Q: Which surface of the target does the binder cover? The target is an ArsR family DNA-binding transcriptional regulator from the Terrabacteria group, and the design is a 93-residue minibinder.

Target: MEKKALDKDTLERITQTFKALGDPTRVRILTYLFDEEHSVGDISETLGLKQSTVSHQLKTLKQLRLVKSRRDGTTIHYSHDDAHVMRMLEQMISHVEHD

Starting binder: SRPLSREERRRLDRLLRKARSDEPALVVSDEEAREFLEVARALAESGEYREYGRALEEAFRAALRARAQGDPRAERFFASGIRILLRELARLQ

Computed backbone of the complex, before any changes:
């Protein structure tokens, strides 16, 4: 497997992801989702945010591939998309650890 | 863009050594975190590892914001990203 520095496009994607997560509401929502999935209602109640605010932020996080969704009847559950952010960071890990 | 000063290089080298250790804590105090944020800015302005400096700057800002908000889960998330970037940068040295 080839050992290379992360390319500029990958580093820019990482930079933009960290910039997007500079919004404290997005960070609170994302970190609440680290261990298990939750509905918009769960997030809204626990974090003390309006459901419309939570829904809007989750759509943004999903566009950034930081969360994923699962439909359960009329309820949508969100979870940390451990693949997107961690995959970007894990590409760096694989460059270091597969020595 | 300008090369790192001797002092900035020493601070970078210390930061890189912390990232390579097996110890879990990368950033200990607010003062140390701000010092390392300044190193990241200097790196971003130096040109040699500009993209790493920019990514580290955003990650340190996010980690410090998470700390200020009392959000240790978010802080650990950004600290993990910082360590990964620093380990890669250390390998390139």
């Amino acid at each position: 497997m080839e050992k290379k520095a992360l390319d500029k496009d990958t580093l820019e994607r990482i930079t933009q992801t960290f910039k997007a997560l500079g919004d404290p509401t997005r960070v609170r929502i994302l970190t609440y989702l680290f261990d298990e999935e939750h509905s918009v209602g769960d997030i809204s109640e626990t974090l003390g945010l309006k459901q419309s605010t939570v829904s809007h932020q989750l759509k943004t996080l999903k566009q950034l591939r930081l969360v994923k969704s699962r439909r359960d009847g009329t309820t949508i559950h969100y979870s940390h998309d451990d693949a997107h952010v961690m995959r970007m960071l894990e590409q760096m890990i694989s460059h270091v650890e597969h020595d | 863009s300008r090369p790192l000063s001797r002092e900035e290089r020493r601070r970078l080298d210390r930061l890189l050594r912390k990232a390579r250790s097996d110890e879990p804590a990368l950033v200990v105090s607010d003062e140390e975190a701000r010092e390392f944020l300044e190193v990241a800015r200097a790196l971003a302005e130096s040109g040699e590892y500009r993209e790493y400096g920019r990514a580290l700057e955003e990650a340190f800002r996010a980690a410090l914001r998470a700390r200020a908000q009392g959000d240790p889960r978010a802080e650990r998330f950004f600290a993990s990203g910082i360590r990964i970037l620093l380990r890669e940068l250390a390998r390139l040295q």

A: Binder helices 3 and 4 cover a largely helical, hydrophobic patch around target Leu11, Phe18 and Leu21, and reach the N-terminal loop. All structures and outcomes here are computed, so experiments might show something different.

Q: The first mutant changes binder arginine 54 to histidine, alanine 55 to threonine and glutamate 88 to tyrosine. The first two graze the target helix around Thr15, the third its N-terminal loop. Does it stick better?

A: No, predicted binding is worse. No reliable pose emerges, so the cause is unclear.

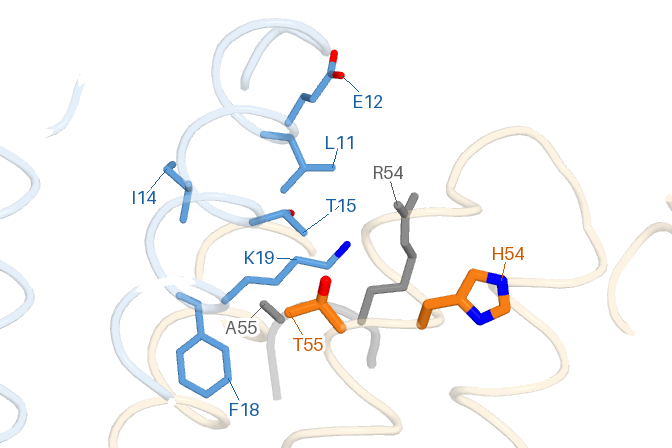
Alanine 55 to threonine and arginine 54 to histidine near target Thr15, with old side chains gray, new ones orange and target residues blue. Dashes in these pictures mark polar contacts in a single prediction; the text follows the consensus of the predictions, so the two can differ.

Q: Next come glutamate 51 to glutamine, arginine 73 to glutamate and glycine 81 to glutamate. Glu51 rests on target Lys8 and Leu11; the others brush Thr31 and Phe18, respectively. Gain, loss or neutral?

A: A large predicted loss, with no dependable placement. A charge beside hydrophobic Phe18 may contribute.

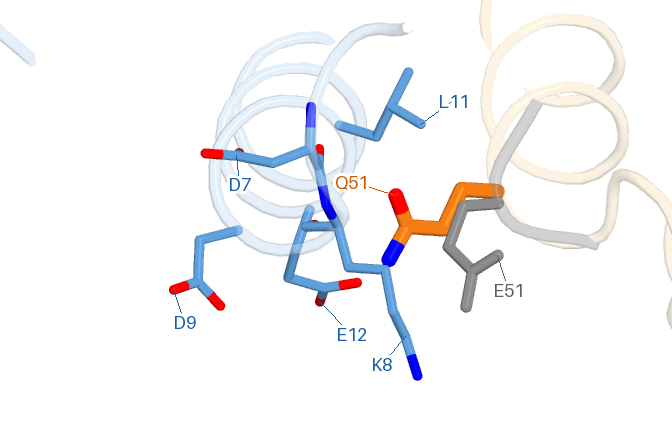
Glutamate 51 to glutamine near target Lys8 and Leu11, overlaid on the parent's pose.

Q: Take tyrosine 52 to serine with isoleucine 84 to asparagine. Tyr52 touches target Leu11 and hydrogen-bonds to Leu6's backbone; Ile84 grazes target Met92. Stronger or weaker?

A: Much weaker in the prediction, and the pose is uncertain. Smaller polar side chains probably cover these hydrophobic residues poorly.

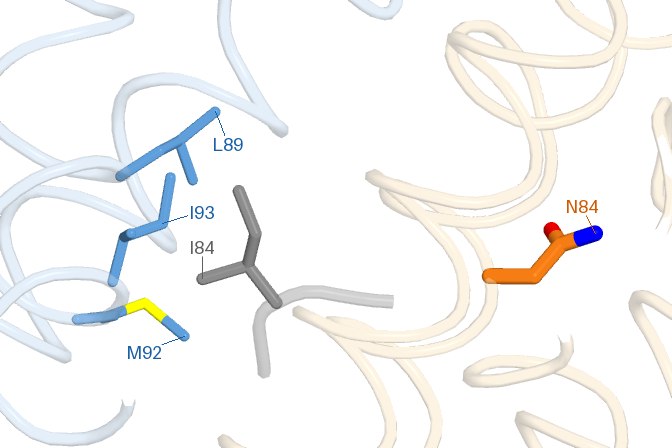
Isoleucine 84 to asparagine near target Met92, overlaid on the parent's pose.

Q: Would glutamate 58 to valine, glycine 81 to alanine and arginine 87 to glutamate loosen the hold? Glu58 lies against target Phe18 and Lys19, Gly81 skims Phe18, and Arg87 has no lasting contact.

A: Yes, the modelled hold loosens greatly. Without a trustworthy pose, no single replacement can be blamed.

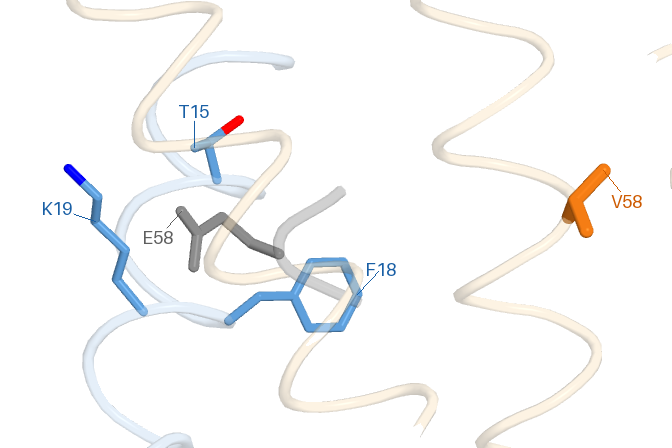
Glutamate 58 to valine near target Phe18 and Lys19, overlaid on the parent's pose.

Q: In helix 4, is serine 80 to alanine with glutamate 88 to aspartate worth synthesizing? Ser80 has no stable contact, and Glu88 brushes target Lys4 and Leu6.

A: Likely yes: predicted binding improves, and this mutant replaces the start as the parent. Ala80 settles against target Met92 and His95, while Asp88 touches target Leu6 and hydrogen-bonds to its backbone. A nonpolar methyl and a shorter acid may each fit better.

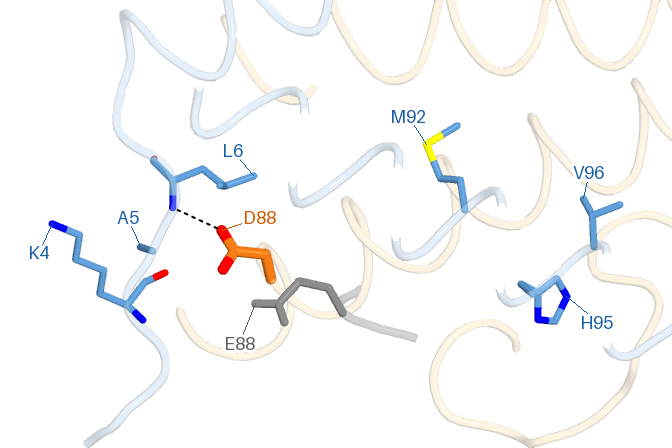
Glutamate 88 to aspartate near target Lys4 and Leu6.

Q: Does tyrosine 52 to threonine with alanine 55 to isoleucine improve binding? Tyr52 meets target Leu11, and Ala55's backbone hydrogen-bonds to target Thr15.

A: No, computed binding is far worse, with no convincing pose. Both newcomers are beta-branched and may suit helix 3 poorly.

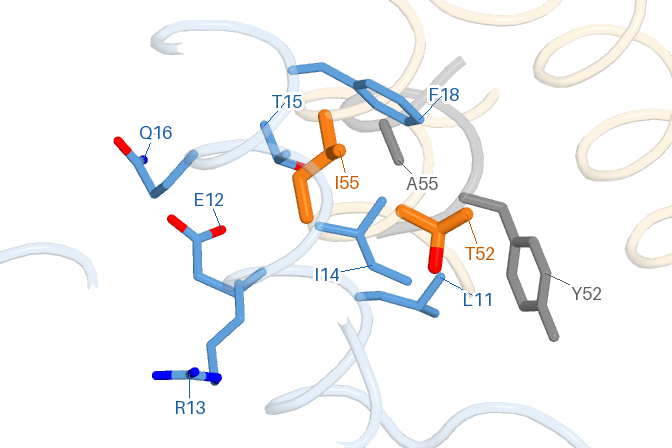
Alanine 55 to isoleucine and tyrosine 52 to threonine near target Leu11 and Thr15, overlaid on the parent's pose.

Q: How would you label tyrosine 52 to tryptophan with arginine 73 to glycine? The originals lean on target Leu11 and Val96, respectively.

A: A predicted loss. Trp52 keeps its contact, but Gly73 has none, and binder Phe77 and Ala80 lose target Val96 and His95. Losses on this C-terminal helix may outweigh contacts gained elsewhere.

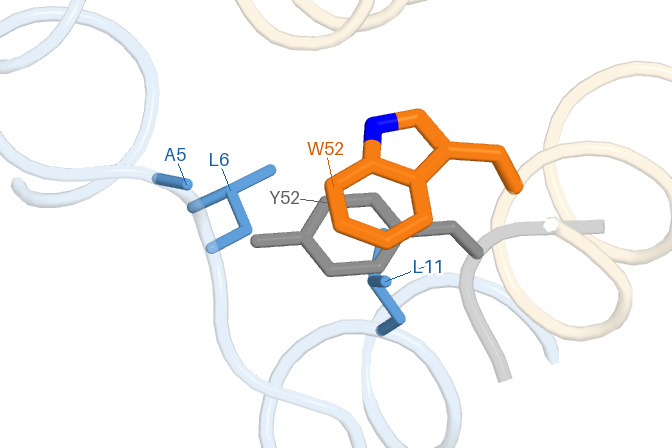
Tyrosine 52 to tryptophan near target Leu6 and Leu11.

Q: Consider arginine 73 to tyrosine with alanine 74 to methionine. Arg73 touches target Val96, while Ala74 has no steady partner. Stronger or weaker?

A: Stronger, as modelled, and this becomes the parent. Tyr73 keeps target Val96, joined by binder Arg76, and Met74 reaches target Val27. Binder Phe77 trades Val96 for Val27. Fuller hydrophobic coverage is a plausible reason.

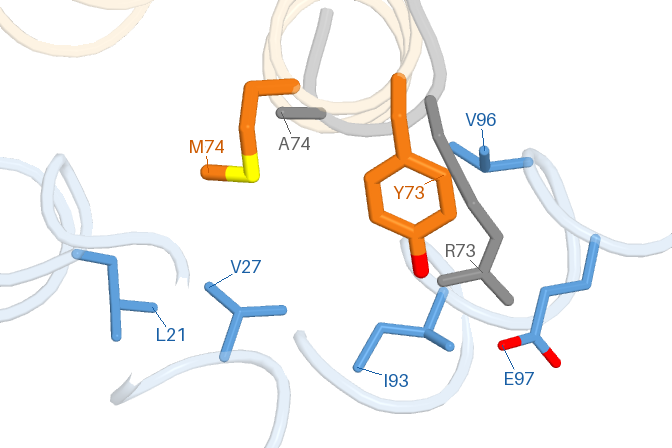
Arginine 73 to tyrosine and alanine 74 to methionine near target Val27 and Val96.

Q: Would aspartate 13 to glutamate, glutamate 35 to aspartate and alanine 62 to glutamine loosen the hold? They sit in helices 1, 2 and 3, none consistently touching the target.

A: No, the predicted hold tightens, and all three carry forward. Gln62 hydrogen-bonds to the backbone of target Phe18 and Lys19, and binder Glu58 gains contact with Phe18. The other two still touch nothing on the target, so glutamine's long, polar side chain is the likeliest contributor, though it is not tested alone.

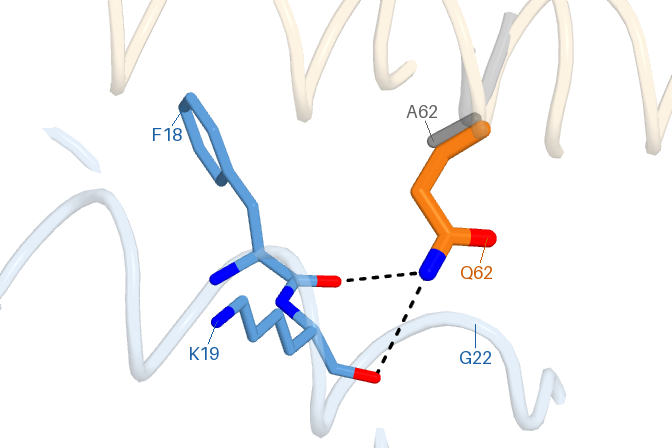
Alanine 62 to glutamine near target Phe18 and Lys19.

Q: Do tyrosine 52 to phenylalanine, alanine 80 to valine and glycine 81 to proline help it stick? On the target, the first touches Leu11, the second Met92 and His95, and the third grazes Phe18, Met88 and Met92.

A: No, expected binding is far worse. Phe52 and Val80 keep those contacts and Pro81 presses on target Phe18 and Met92, but binder Leu85 loses target Met88. Proline may distort helix 4.

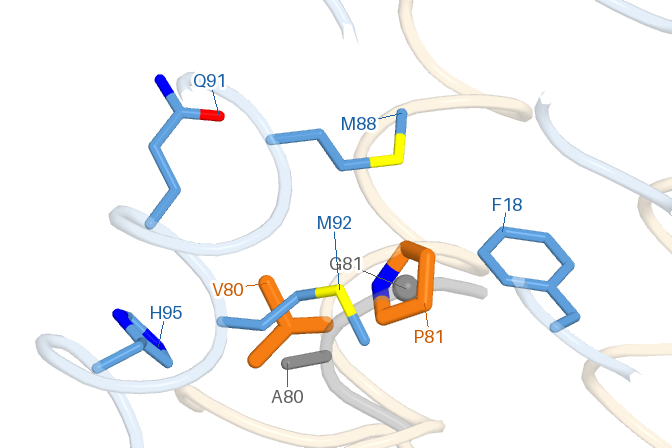
Alanine 80 to valine and glycine 81 to proline near target Phe18 and Met92.

Q: Gain, loss or neutral for tyrosine 52 to phenylalanine with phenylalanine 77 to tyrosine? Tyr52 touches target Leu11; Phe77 nestles among target Leu21, Val27, Met92 and Ile93.

A: A large computed loss. Phe52 retains its contact, but Tyr77 keeps only target Leu21. That hydrophobic pocket may reject a hydroxyl, although Phe52, shared with the previous mutant, could also be costly.

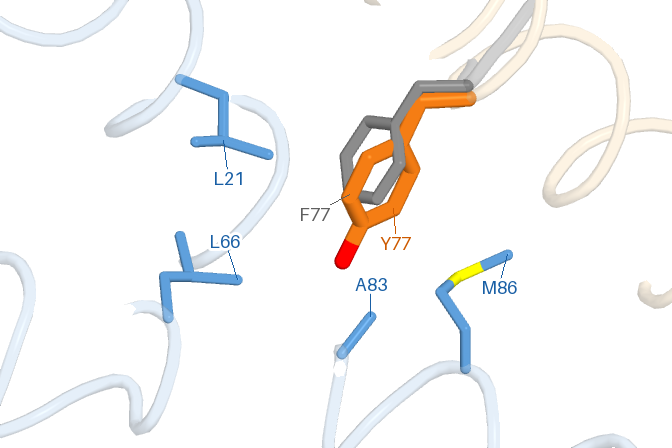
Phenylalanine 77 to tyrosine near target Leu21, with the parent overlaid on the new pose.

Q: What about tyrosine 73 to glutamate with arginine 91 to alanine? Tyr73 covers target Val96, and Arg91 hydrogen-bonds to target Lys3's backbone. Stronger or weaker?

A: Weaker, by prediction. Both new residues only skim those partners, and binder Asp88 stops packing against target Leu6. Other gains along that loop apparently fail to compensate.

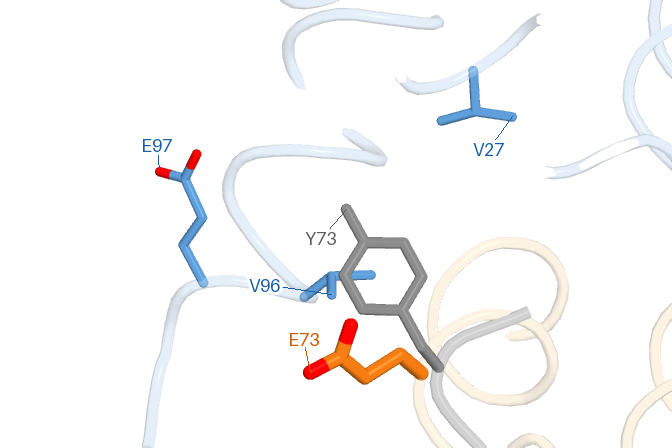
Tyrosine 73 to glutamate near target Val96 and Glu97.

Q: Would arginine 65 to glycine with tyrosine 73 to isoleucine loosen the hold? Arg65 brushes target Gly22, and Tyr73 rests on target Val96.

A: Yes, the modelled hold loosens. Ile73 keeps that contact, but binder Arg76 stops packing there, while binder Arg91 gains a salt bridge to target Glu2. Glycine may also destabilize helix 3.

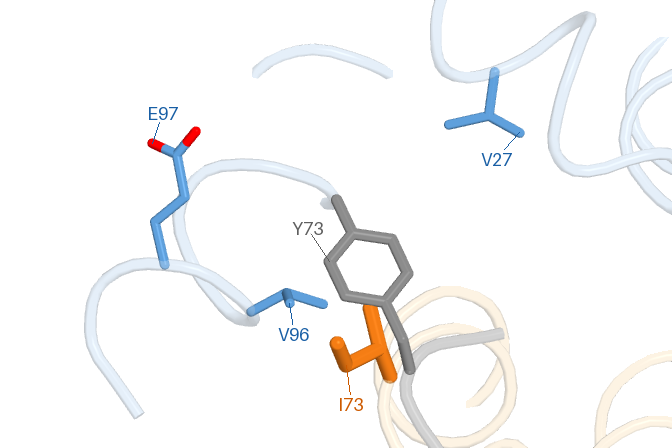
Tyrosine 73 to isoleucine near target Val27 and Val96.

Q: Is a mutant combining phenylalanine 36 to alanine, phenylalanine 77 to methionine and alanine 80 to arginine worth making? Phe36, in helix 2, is off the interface, Phe77 fills its pocket, and Ala80 meets target Met92 and His95.

A: No, it is predicted to bind worse. Met77 misses target Leu21, and Arg80 hydrogen-bonds to target Met92's backbone but loses His95. Binder Tyr73 and Arg76 stop packing on target Val96. Poorer packing, perhaps within the binder too, could explain it.

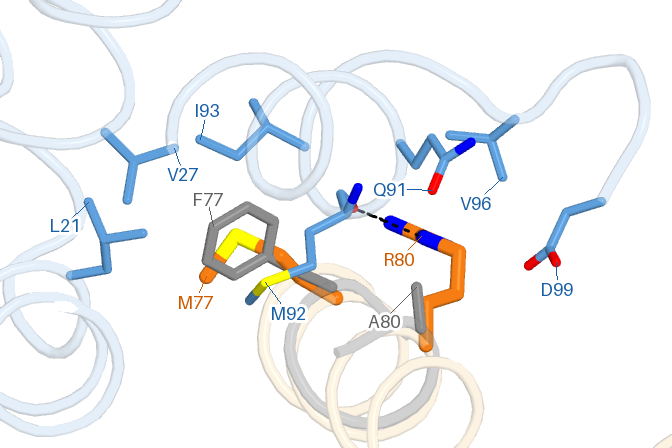
Phenylalanine 77 to methionine and alanine 80 to arginine near target Leu21 and Met92.

Q: Do alanine 80 to glycine, isoleucine 84 to alanine and arginine 91 to alanine improve binding? Their target partners are, respectively, Met92 and His95, Met88 and Gln91, and Lys3.

A: No, computed binding worsens. Gly80 scarcely reaches its partners, Ala84 keeps both, and Ala91 touches target Lys3 without the hydrogen bond. Trimming helix 4 probably leaves a looser fit.

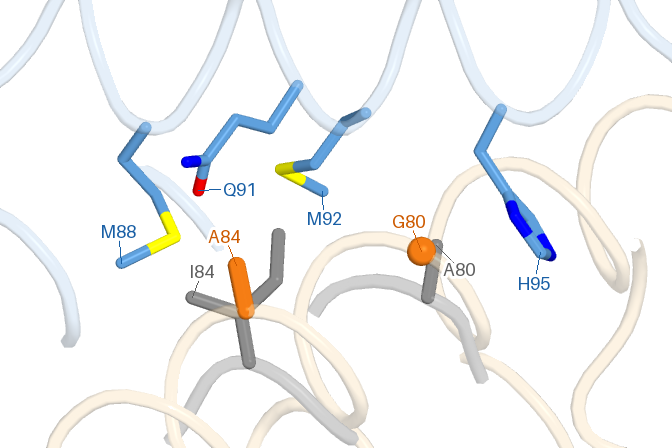
Isoleucine 84 to alanine and alanine 80 to glycine near target Met88 and Met92.

Q: Label alanine 59 to valine, arginine 76 to alanine and arginine 91 to tyrosine. Ala59 touches target Phe18. The arginines hydrogen-bond to the target backbone at Val96 and Lys3, respectively, and Arg76 forms a salt bridge with target Asp99.

A: A large predicted loss. The replacements still touch target Phe18, Val96 and Lys3, but the arginines' polar bonds vanish, which may account for it.

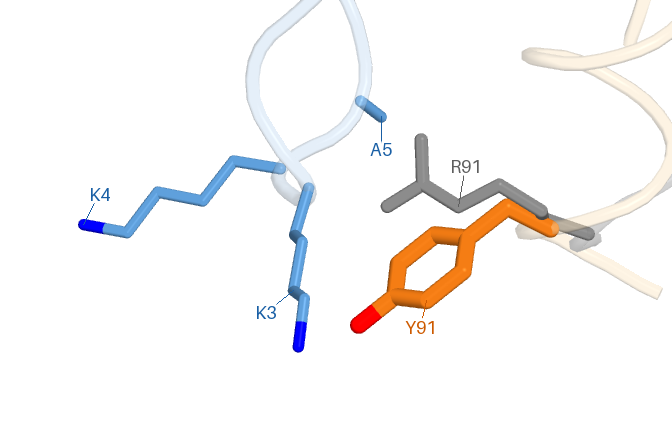
Arginine 91 to tyrosine near target Lys3.

Q: Which design is best overall?

A: The one combining serine 80 to alanine, glutamate 88 to aspartate, arginine 73 to tyrosine, alanine 74 to methionine, aspartate 13 to glutamate, glutamate 35 to aspartate and alanine 62 to glutamine. It is predicted to bind far better than the start, with a confidently modelled interface.

Final binder: SRPLSREERRRLERLLRKARSDEPALVVSDEEARDFLEVARALAESGEYREYGRALEEAFRQALRARAQGDPYMERFFAAGIRILLRDLARLQ

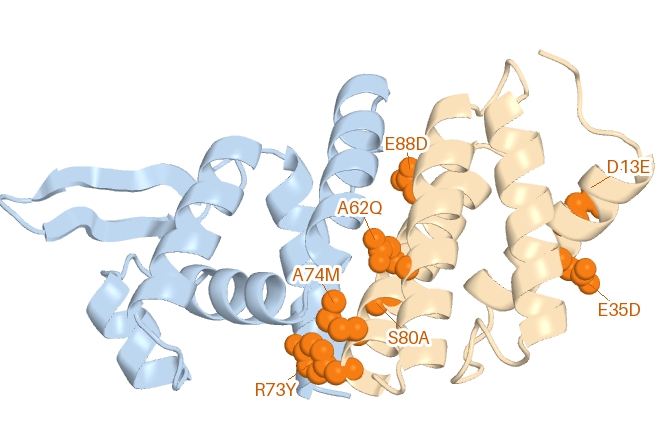
The final complex, with the target pale blue, the binder pale orange and side chains differing from the start as orange spheres.

Q: What does this target want from a binder?

A: The predictions favor a hydrophobic center: binder Phe77 in its pocket, Ala59, Phe78 and Leu85 on target Phe18, and Tyr52 on target Leu11. Along helix 4 they favor aromatic Tyr73, flexible Met74, small Ala80 and nonpolar Ile84. Around these, they favor polar side chains that reach the target's backbone: binder Gln62, Arg76, Asp88 and Arg91.

They disfavor replacing binder Tyr52 or Phe77, enlarging Gly81, or removing those arginines. Every mutant combines replacements, however, so each position's preference remains an inference.